User: What is this design meant to bind, and how does it sit?

Target, an Actinomycetes dihydrofolate reductase: MSDVSGAGKVVVNRAMSLDGFIAGPGHAMDWIFEYLTGDMFPEVMASTGAMLIGRGTYEVAKRMAGQGTPYDGGAQFVLTHEPPHEPDPAVTFLSCDIEEAVATARSAAGGKNLEILGADVAAQCLRRGLVDEILVYVVPVLLGDGVRFSPPSLDRIDLEPLSNTRSGAVTMLRFRVRK

Starting minibinder, 67 residues: MSDREIVEALREFARELGGFLERIAEREIRRRDPRAALHVVLMDVSRALGVPLDAVEEHFEKVAERR

Advisor: The binder's third and fourth helices and their connecting loop supply most of the interface. Binder Arg47 reaches target Glu115, the backbone at binder Leu49 and Gly50 hydrogen-bonds to target Ala15, and the fourth helix lies against target Val60 and Met64. All structures and outcomes here are computed predictions, not measurements.

User: Would changing the binder's glycine 50 to proline help or hurt the interaction?

Advisor: It is predicted to hurt. Proline touches target Asn13, Arg14 and Ala15, but the backbone hydrogen bonds from binder positions 49 and 50 to target Ala15 disappear. Its rigid ring and missing amide hydrogen probably suit this loop poorly.

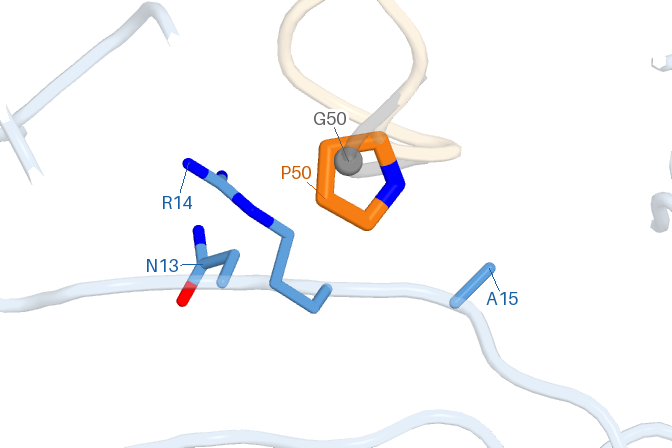
Glycine 50 to proline near target Asn13, Arg14 and Ala15, with the old residue gray, the new orange and the target blue. These views use one predicted model apiece and draw its polar contacts as dashes; some don't hold up in repeat predictions, and the text doesn't count them.

User: Does leucine 53 to isoleucine sacrifice binding strength?

Advisor: No, predicted strength is preserved. In the fourth helix, isoleucine keeps target Val60 and Met64 while letting go of Thr57 and Ala61, so either hydrophobic shape seems adequate. With no clear gain, leucine stays.

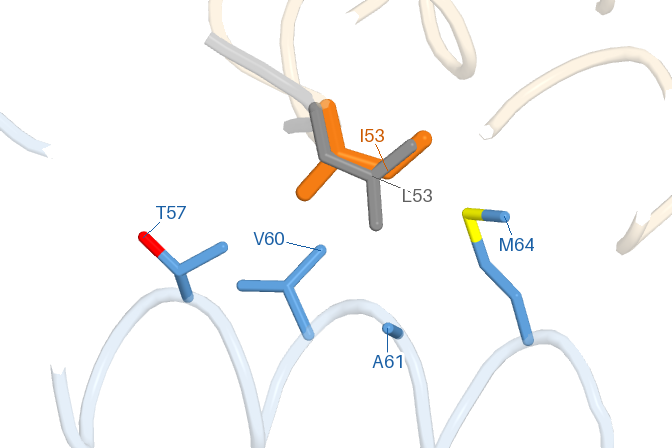
Leucine 53 to isoleucine beside target Thr57, Val60, Ala61 and Met64.

User: Is aspartate 44 to arginine tolerated without loss of affinity?

Advisor: No, predicted affinity drops. This third-helix position trades a hydrogen bond to target Tyr71 for a salt bridge with target Asp72. Meanwhile binder Arg47 loses its hold on target Met45 and Thr48, so the longer side chain may disturb its neighbor.

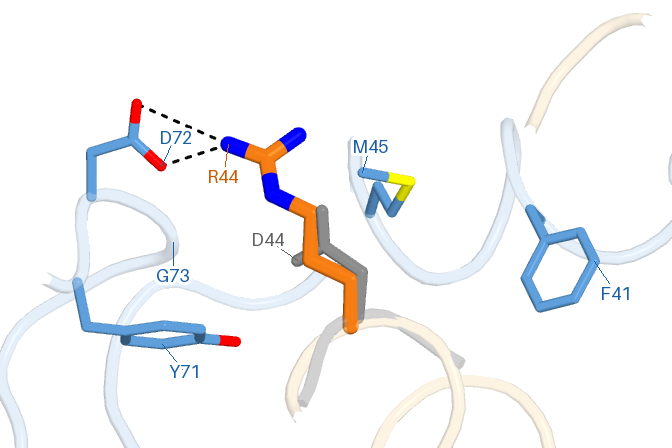
Aspartate 44 to arginine near target Met45, Tyr71 and Asp72.

User: Would leucine 49 to histidine help or hurt?

Advisor: It helps, in the prediction. At the third helix's end, histidine keeps leucine's contacts with target Leu36 and Met40, gives up Phe41 and the Ala15 bond, and hydrogen-bonds to the target's Thr37 backbone. A ring with polar nitrogens plausibly suits a loop offering both greasy side chains and free backbone. This candidate becomes the running best.

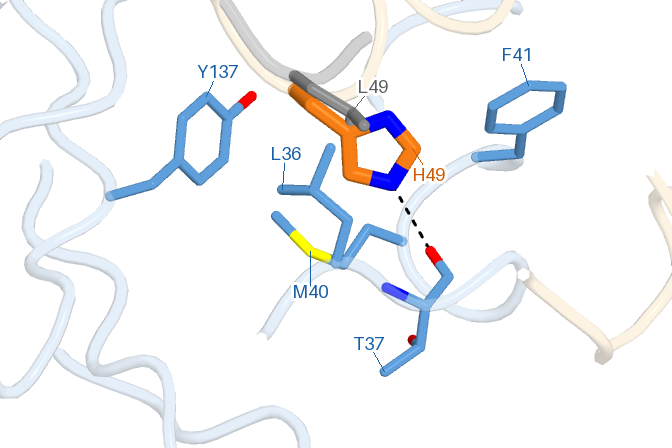
Leucine 49 to histidine among target Leu36, Thr37, Met40 and Phe41.

User: Does valine 45 to phenylalanine cost binding strength?

Advisor: No, modelled strength holds about level. In the running best, this third-helix valine has no consistent target partner. Phenylalanine reaches target Phe33 and Leu36, but binder Leu17 loses that same Leu36, perhaps cancelling the gain. Valine stays.

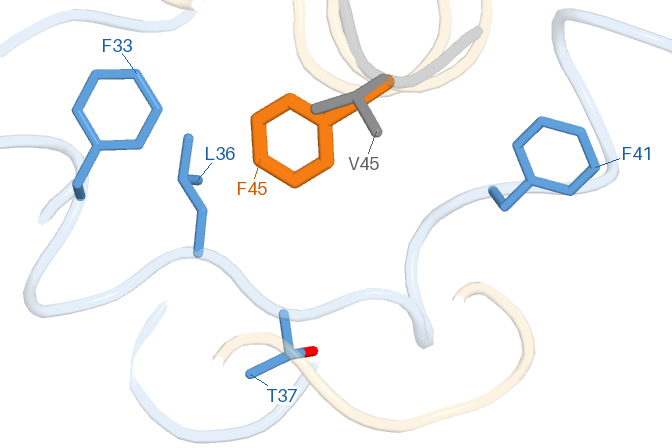
Valine 45 to phenylalanine near target Phe33 and Leu36.

User: Is methionine 43 to arginine tolerated?

Advisor: Yes, and predicted affinity even improves. Methionine, in the third helix, only rests against target Tyr71. Arginine keeps that contact and hydrogen-bonds to target Gln76 and the backbone of Thr69 and Pro70. Its long stem and polar tip appear to satisfy both the aromatic ring and the surrounding loop. The running best now carries Arg43 and His49.

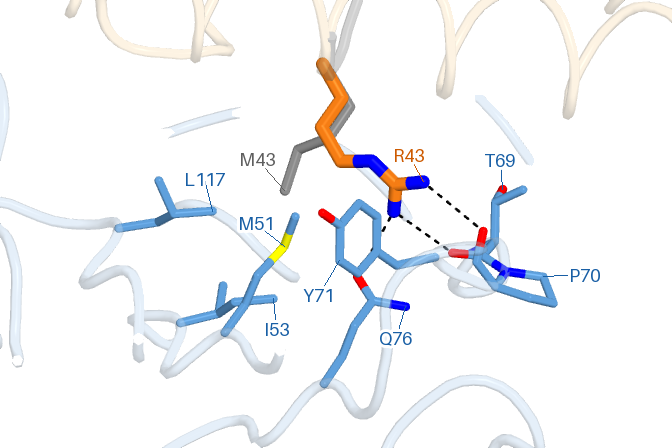
Methionine 43 to arginine beside target Thr69, Pro70, Tyr71 and Gln76.

User: Would aspartate 44 to glutamate help or hurt?

Advisor: The prediction is that it hurts. Aspartate now contacts only target Met45. Glutamate adds a hydrogen bond to target Tyr71, but binder His39, Val40 and Arg43 all lose interactions with target Thr69. As with arginine here, extra length seems to unsettle the neighbors.

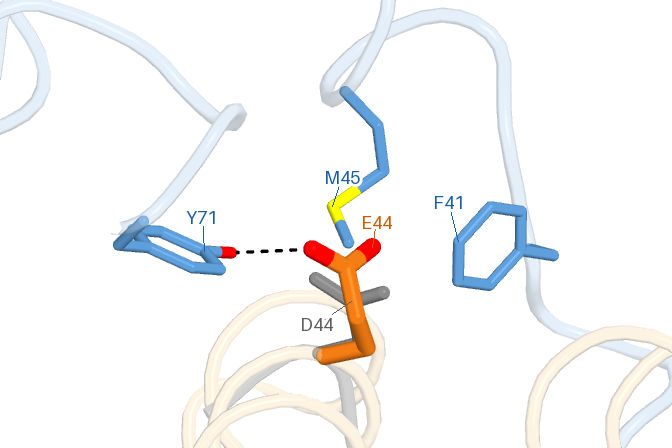
Aspartate 44 to glutamate near target Met45 and Tyr71.

User: Does glutamate 57 to asparagine sacrifice binding strength?

Advisor: Yes, predicted strength falls. Asparagine still touches target Met64 from the fourth helix, but being shorter and neutral, it cannot keep glutamate's salt bridge to target Arg63. That is a likely cause, though contacts with target Thr69 also slip.

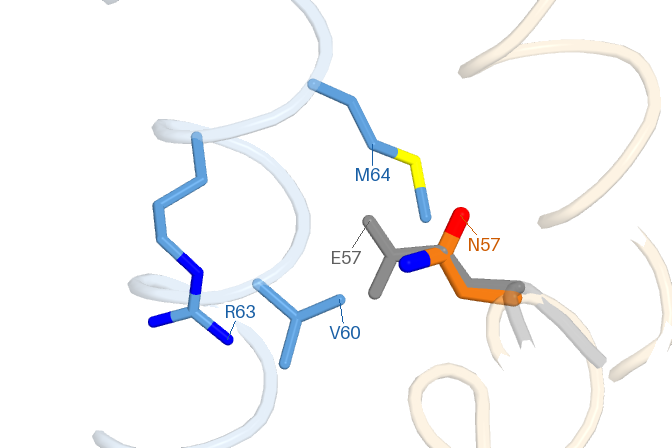
Glutamate 57 to asparagine facing target Arg63 and Met64.

User: Can histidine 49 to isoleucine be made without losing affinity?

Advisor: No, computed affinity declines. Isoleucine regains the Phe41 contact and Ala15 backbone bond that leucine makes with the target, but loses Met40 and the Thr37 bond. Both aliphatic residues trail histidine, suggesting that its polar bond matters.

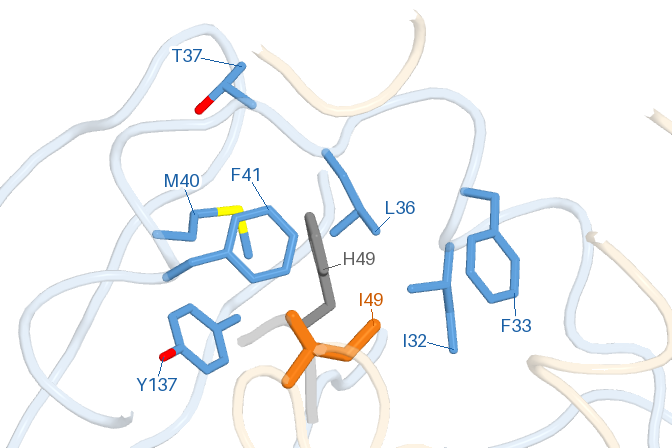
Histidine 49 to isoleucine among target Leu36, Thr37, Met40 and Phe41.

User: Would valine 40 to leucine help or hurt?

Advisor: It is predicted to hurt badly. From the third helix, leucine touches target Tyr71 as well as valine's partner Thr69, while binder Phe20 and Ile24 lose target Phe41. The added bulk may shift the binder, though the contacts don't fully explain so large a drop.

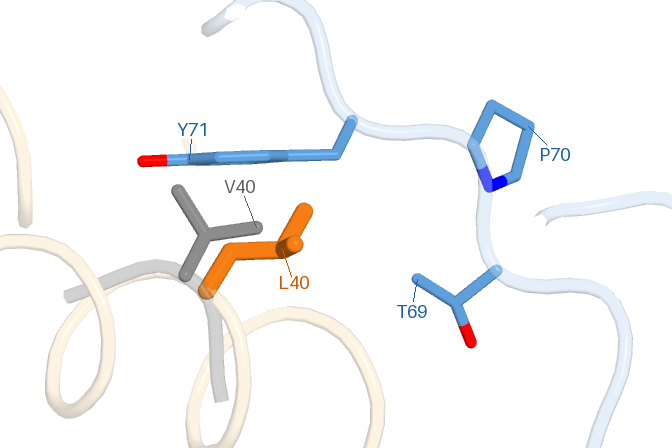
Valine 40 to leucine beside target Thr69, Pro70 and Tyr71.

User: Does arginine 47 to alanine give up binding strength?

Advisor: Yes, in the prediction it does. Arginine stretches from the third helix past target Met45, Met51 and Tyr71, hydrogen-bonding to that tyrosine and pairing with target Glu115. Alanine keeps the backbone bond to target Asn13 and touches Leu117, but offers neither the reach nor the charge.

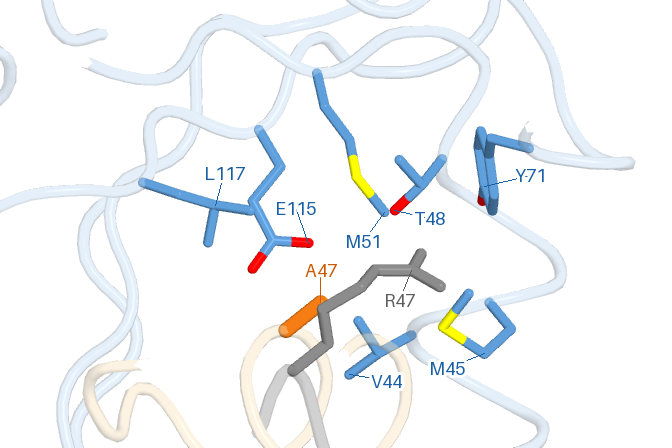
Arginine 47 to alanine among target Met45, Met51, Tyr71, Glu115 and Leu117.

User: Is proline 52 to tyrosine tolerated?

Advisor: No, predicted affinity falls sharply. Proline lies against target Arg14, in the loop before the binder's fourth helix. With tyrosine, no reliable bound arrangement emerges, so its contacts cannot be read. Lost rigidity or excess bulk are possible explanations.

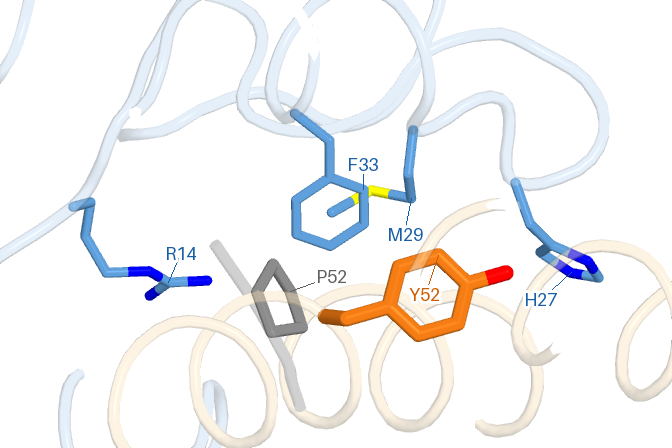
Proline 52 to tyrosine, with target Arg14, His27, Met29 and Phe33.

User: Would glycine 19 to alanine help or hurt?

Advisor: It is expected to hurt. This loop glycine just grazes target Gly38 and Asp39, and alanine makes no lasting contact. Local contacts explain little, but the turn between the binder's first two helices may need a backbone shape that glycine adopts more easily.

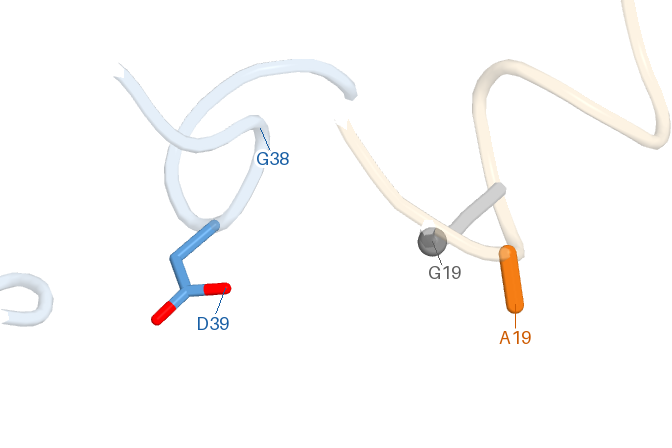
Glycine 19 to alanine near target Gly38 and Asp39.

User: Does valine 45 to alanine sacrifice binding strength?

Advisor: No, predicted strength is essentially unchanged. Neither side chain consistently engages the target, although some other binder contacts with target Phe41 go. With phenylalanine also neutral, this position appears indifferent to size. Valine remains.

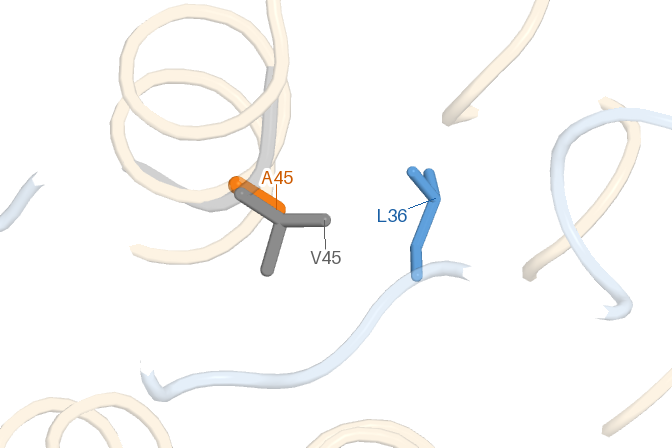
Valine 45 to alanine near target Leu36.

User: Is glutamate 57 to alanine tolerated without loss of affinity?

Advisor: No, modelled affinity is lost. Alanine only brushes target Val60 and Met64, and the salt bridge to target Arg63 is gone. Asparagine keeps the Met64 contact and also falls behind, which points to the charge pair as the important feature.

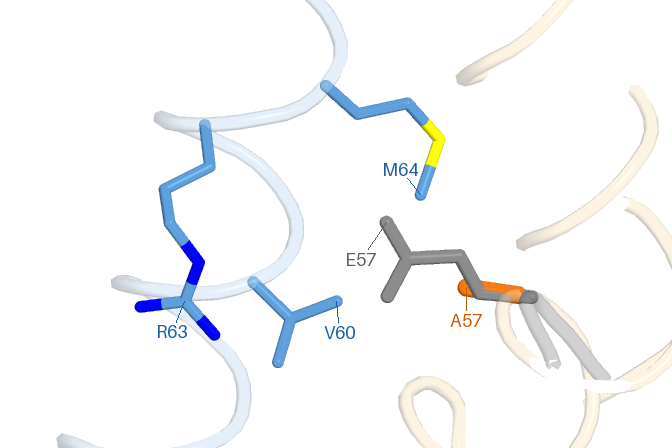
Glutamate 57 to alanine facing target Val60, Arg63 and Met64.

User: Would arginine 43 to tryptophan help or hurt?

Advisor: It hurts, by the prediction. Tryptophan spreads across target Ile53, Thr57, Tyr71, Gln76 and Leu117, but forfeits arginine's hydrogen bonds to target Thr69, Pro70 and Gln76. As with methionine, hydrophobic contact seems worth less here than those bonds.

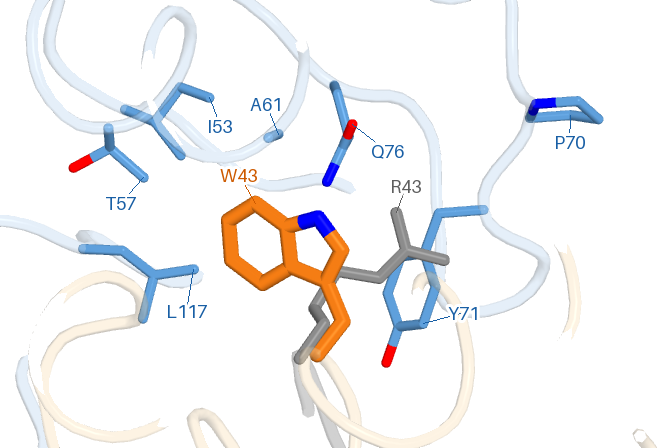
Arginine 43 to tryptophan among target Ile53, Thr57, Tyr71, Gln76 and Leu117.

User: Does arginine 47 to tyrosine sacrifice binding strength?

Advisor: Yes, computed strength decreases. Tyrosine contacts target Met51, Ile53, Tyr71 and Leu117 and hydrogen-bonds to target Gln76, which binder Arg43 then loses. Like alanine, it has no salt bridge to target Glu115, so filling the space appears insufficient without the charge.

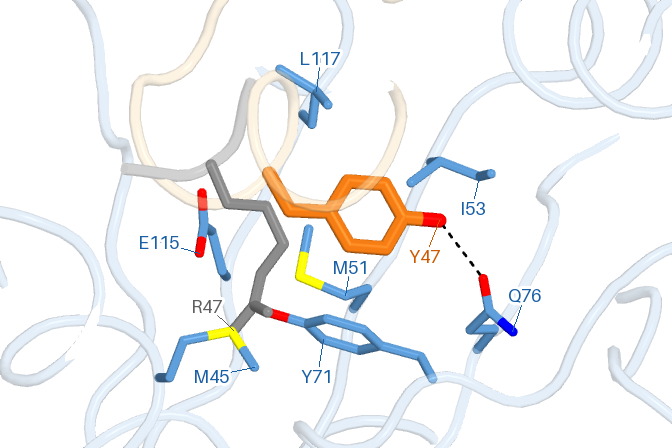
Arginine 47 to tyrosine among target Met51, Tyr71, Gln76, Glu115 and Leu117.

User: Which candidate is best overall?

Advisor: The one combining two replacements, leucine 49 to histidine and methionine 43 to arginine. It is predicted to bind far better than the starting design, with a confidently modelled interface.

Final sequence: MSDREIVEALREFARELGGFLERIAEREIRRRDPRAALHVVLRDVSRAHGVPLDAVEEHFEKVAERR

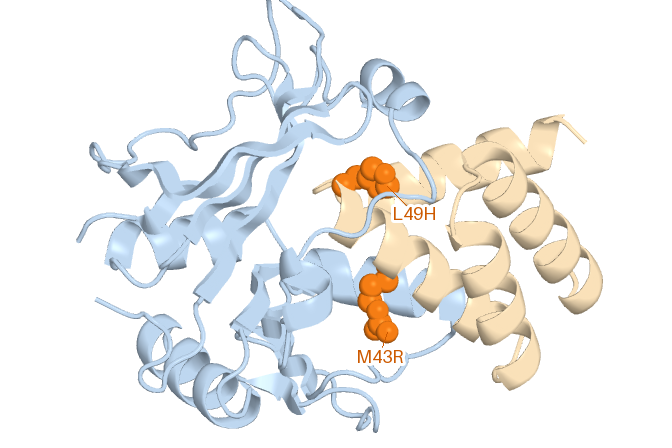
The final complex, with the target pale blue, the binder pale orange and the replaced side chains as orange spheres.

User: So what does this target want from a binder?

Advisor: The predictions favor side chains that combine close packing with a well-placed polar group. Binder Arg43 bonds to the target's Thr69 and Pro70 backbone and to Gln76, and binder His49 bonds to the target's Thr37 backbone. Charge pairs also appear to carry the interface: binder Arg47 with target Glu115, and binder Glu57 with target Arg63.

Around these, the predictions favor keeping the binder's compact Val40 and Asp44, and its loop residues Gly19, Gly50 and Pro52. Binder position 53 accepts leucine or isoleucine against target Val60 and Met64, and position 45 accepts small or large hydrophobic side chains.

They argue against exchanging those hydrogen bonds or salt bridges for hydrophobic bulk, or lengthening binder position 44. The largest predicted losses come from leucine at binder position 40 and tyrosine at 52. Touching more of the target is not enough, especially when neighboring residues lose their own contacts.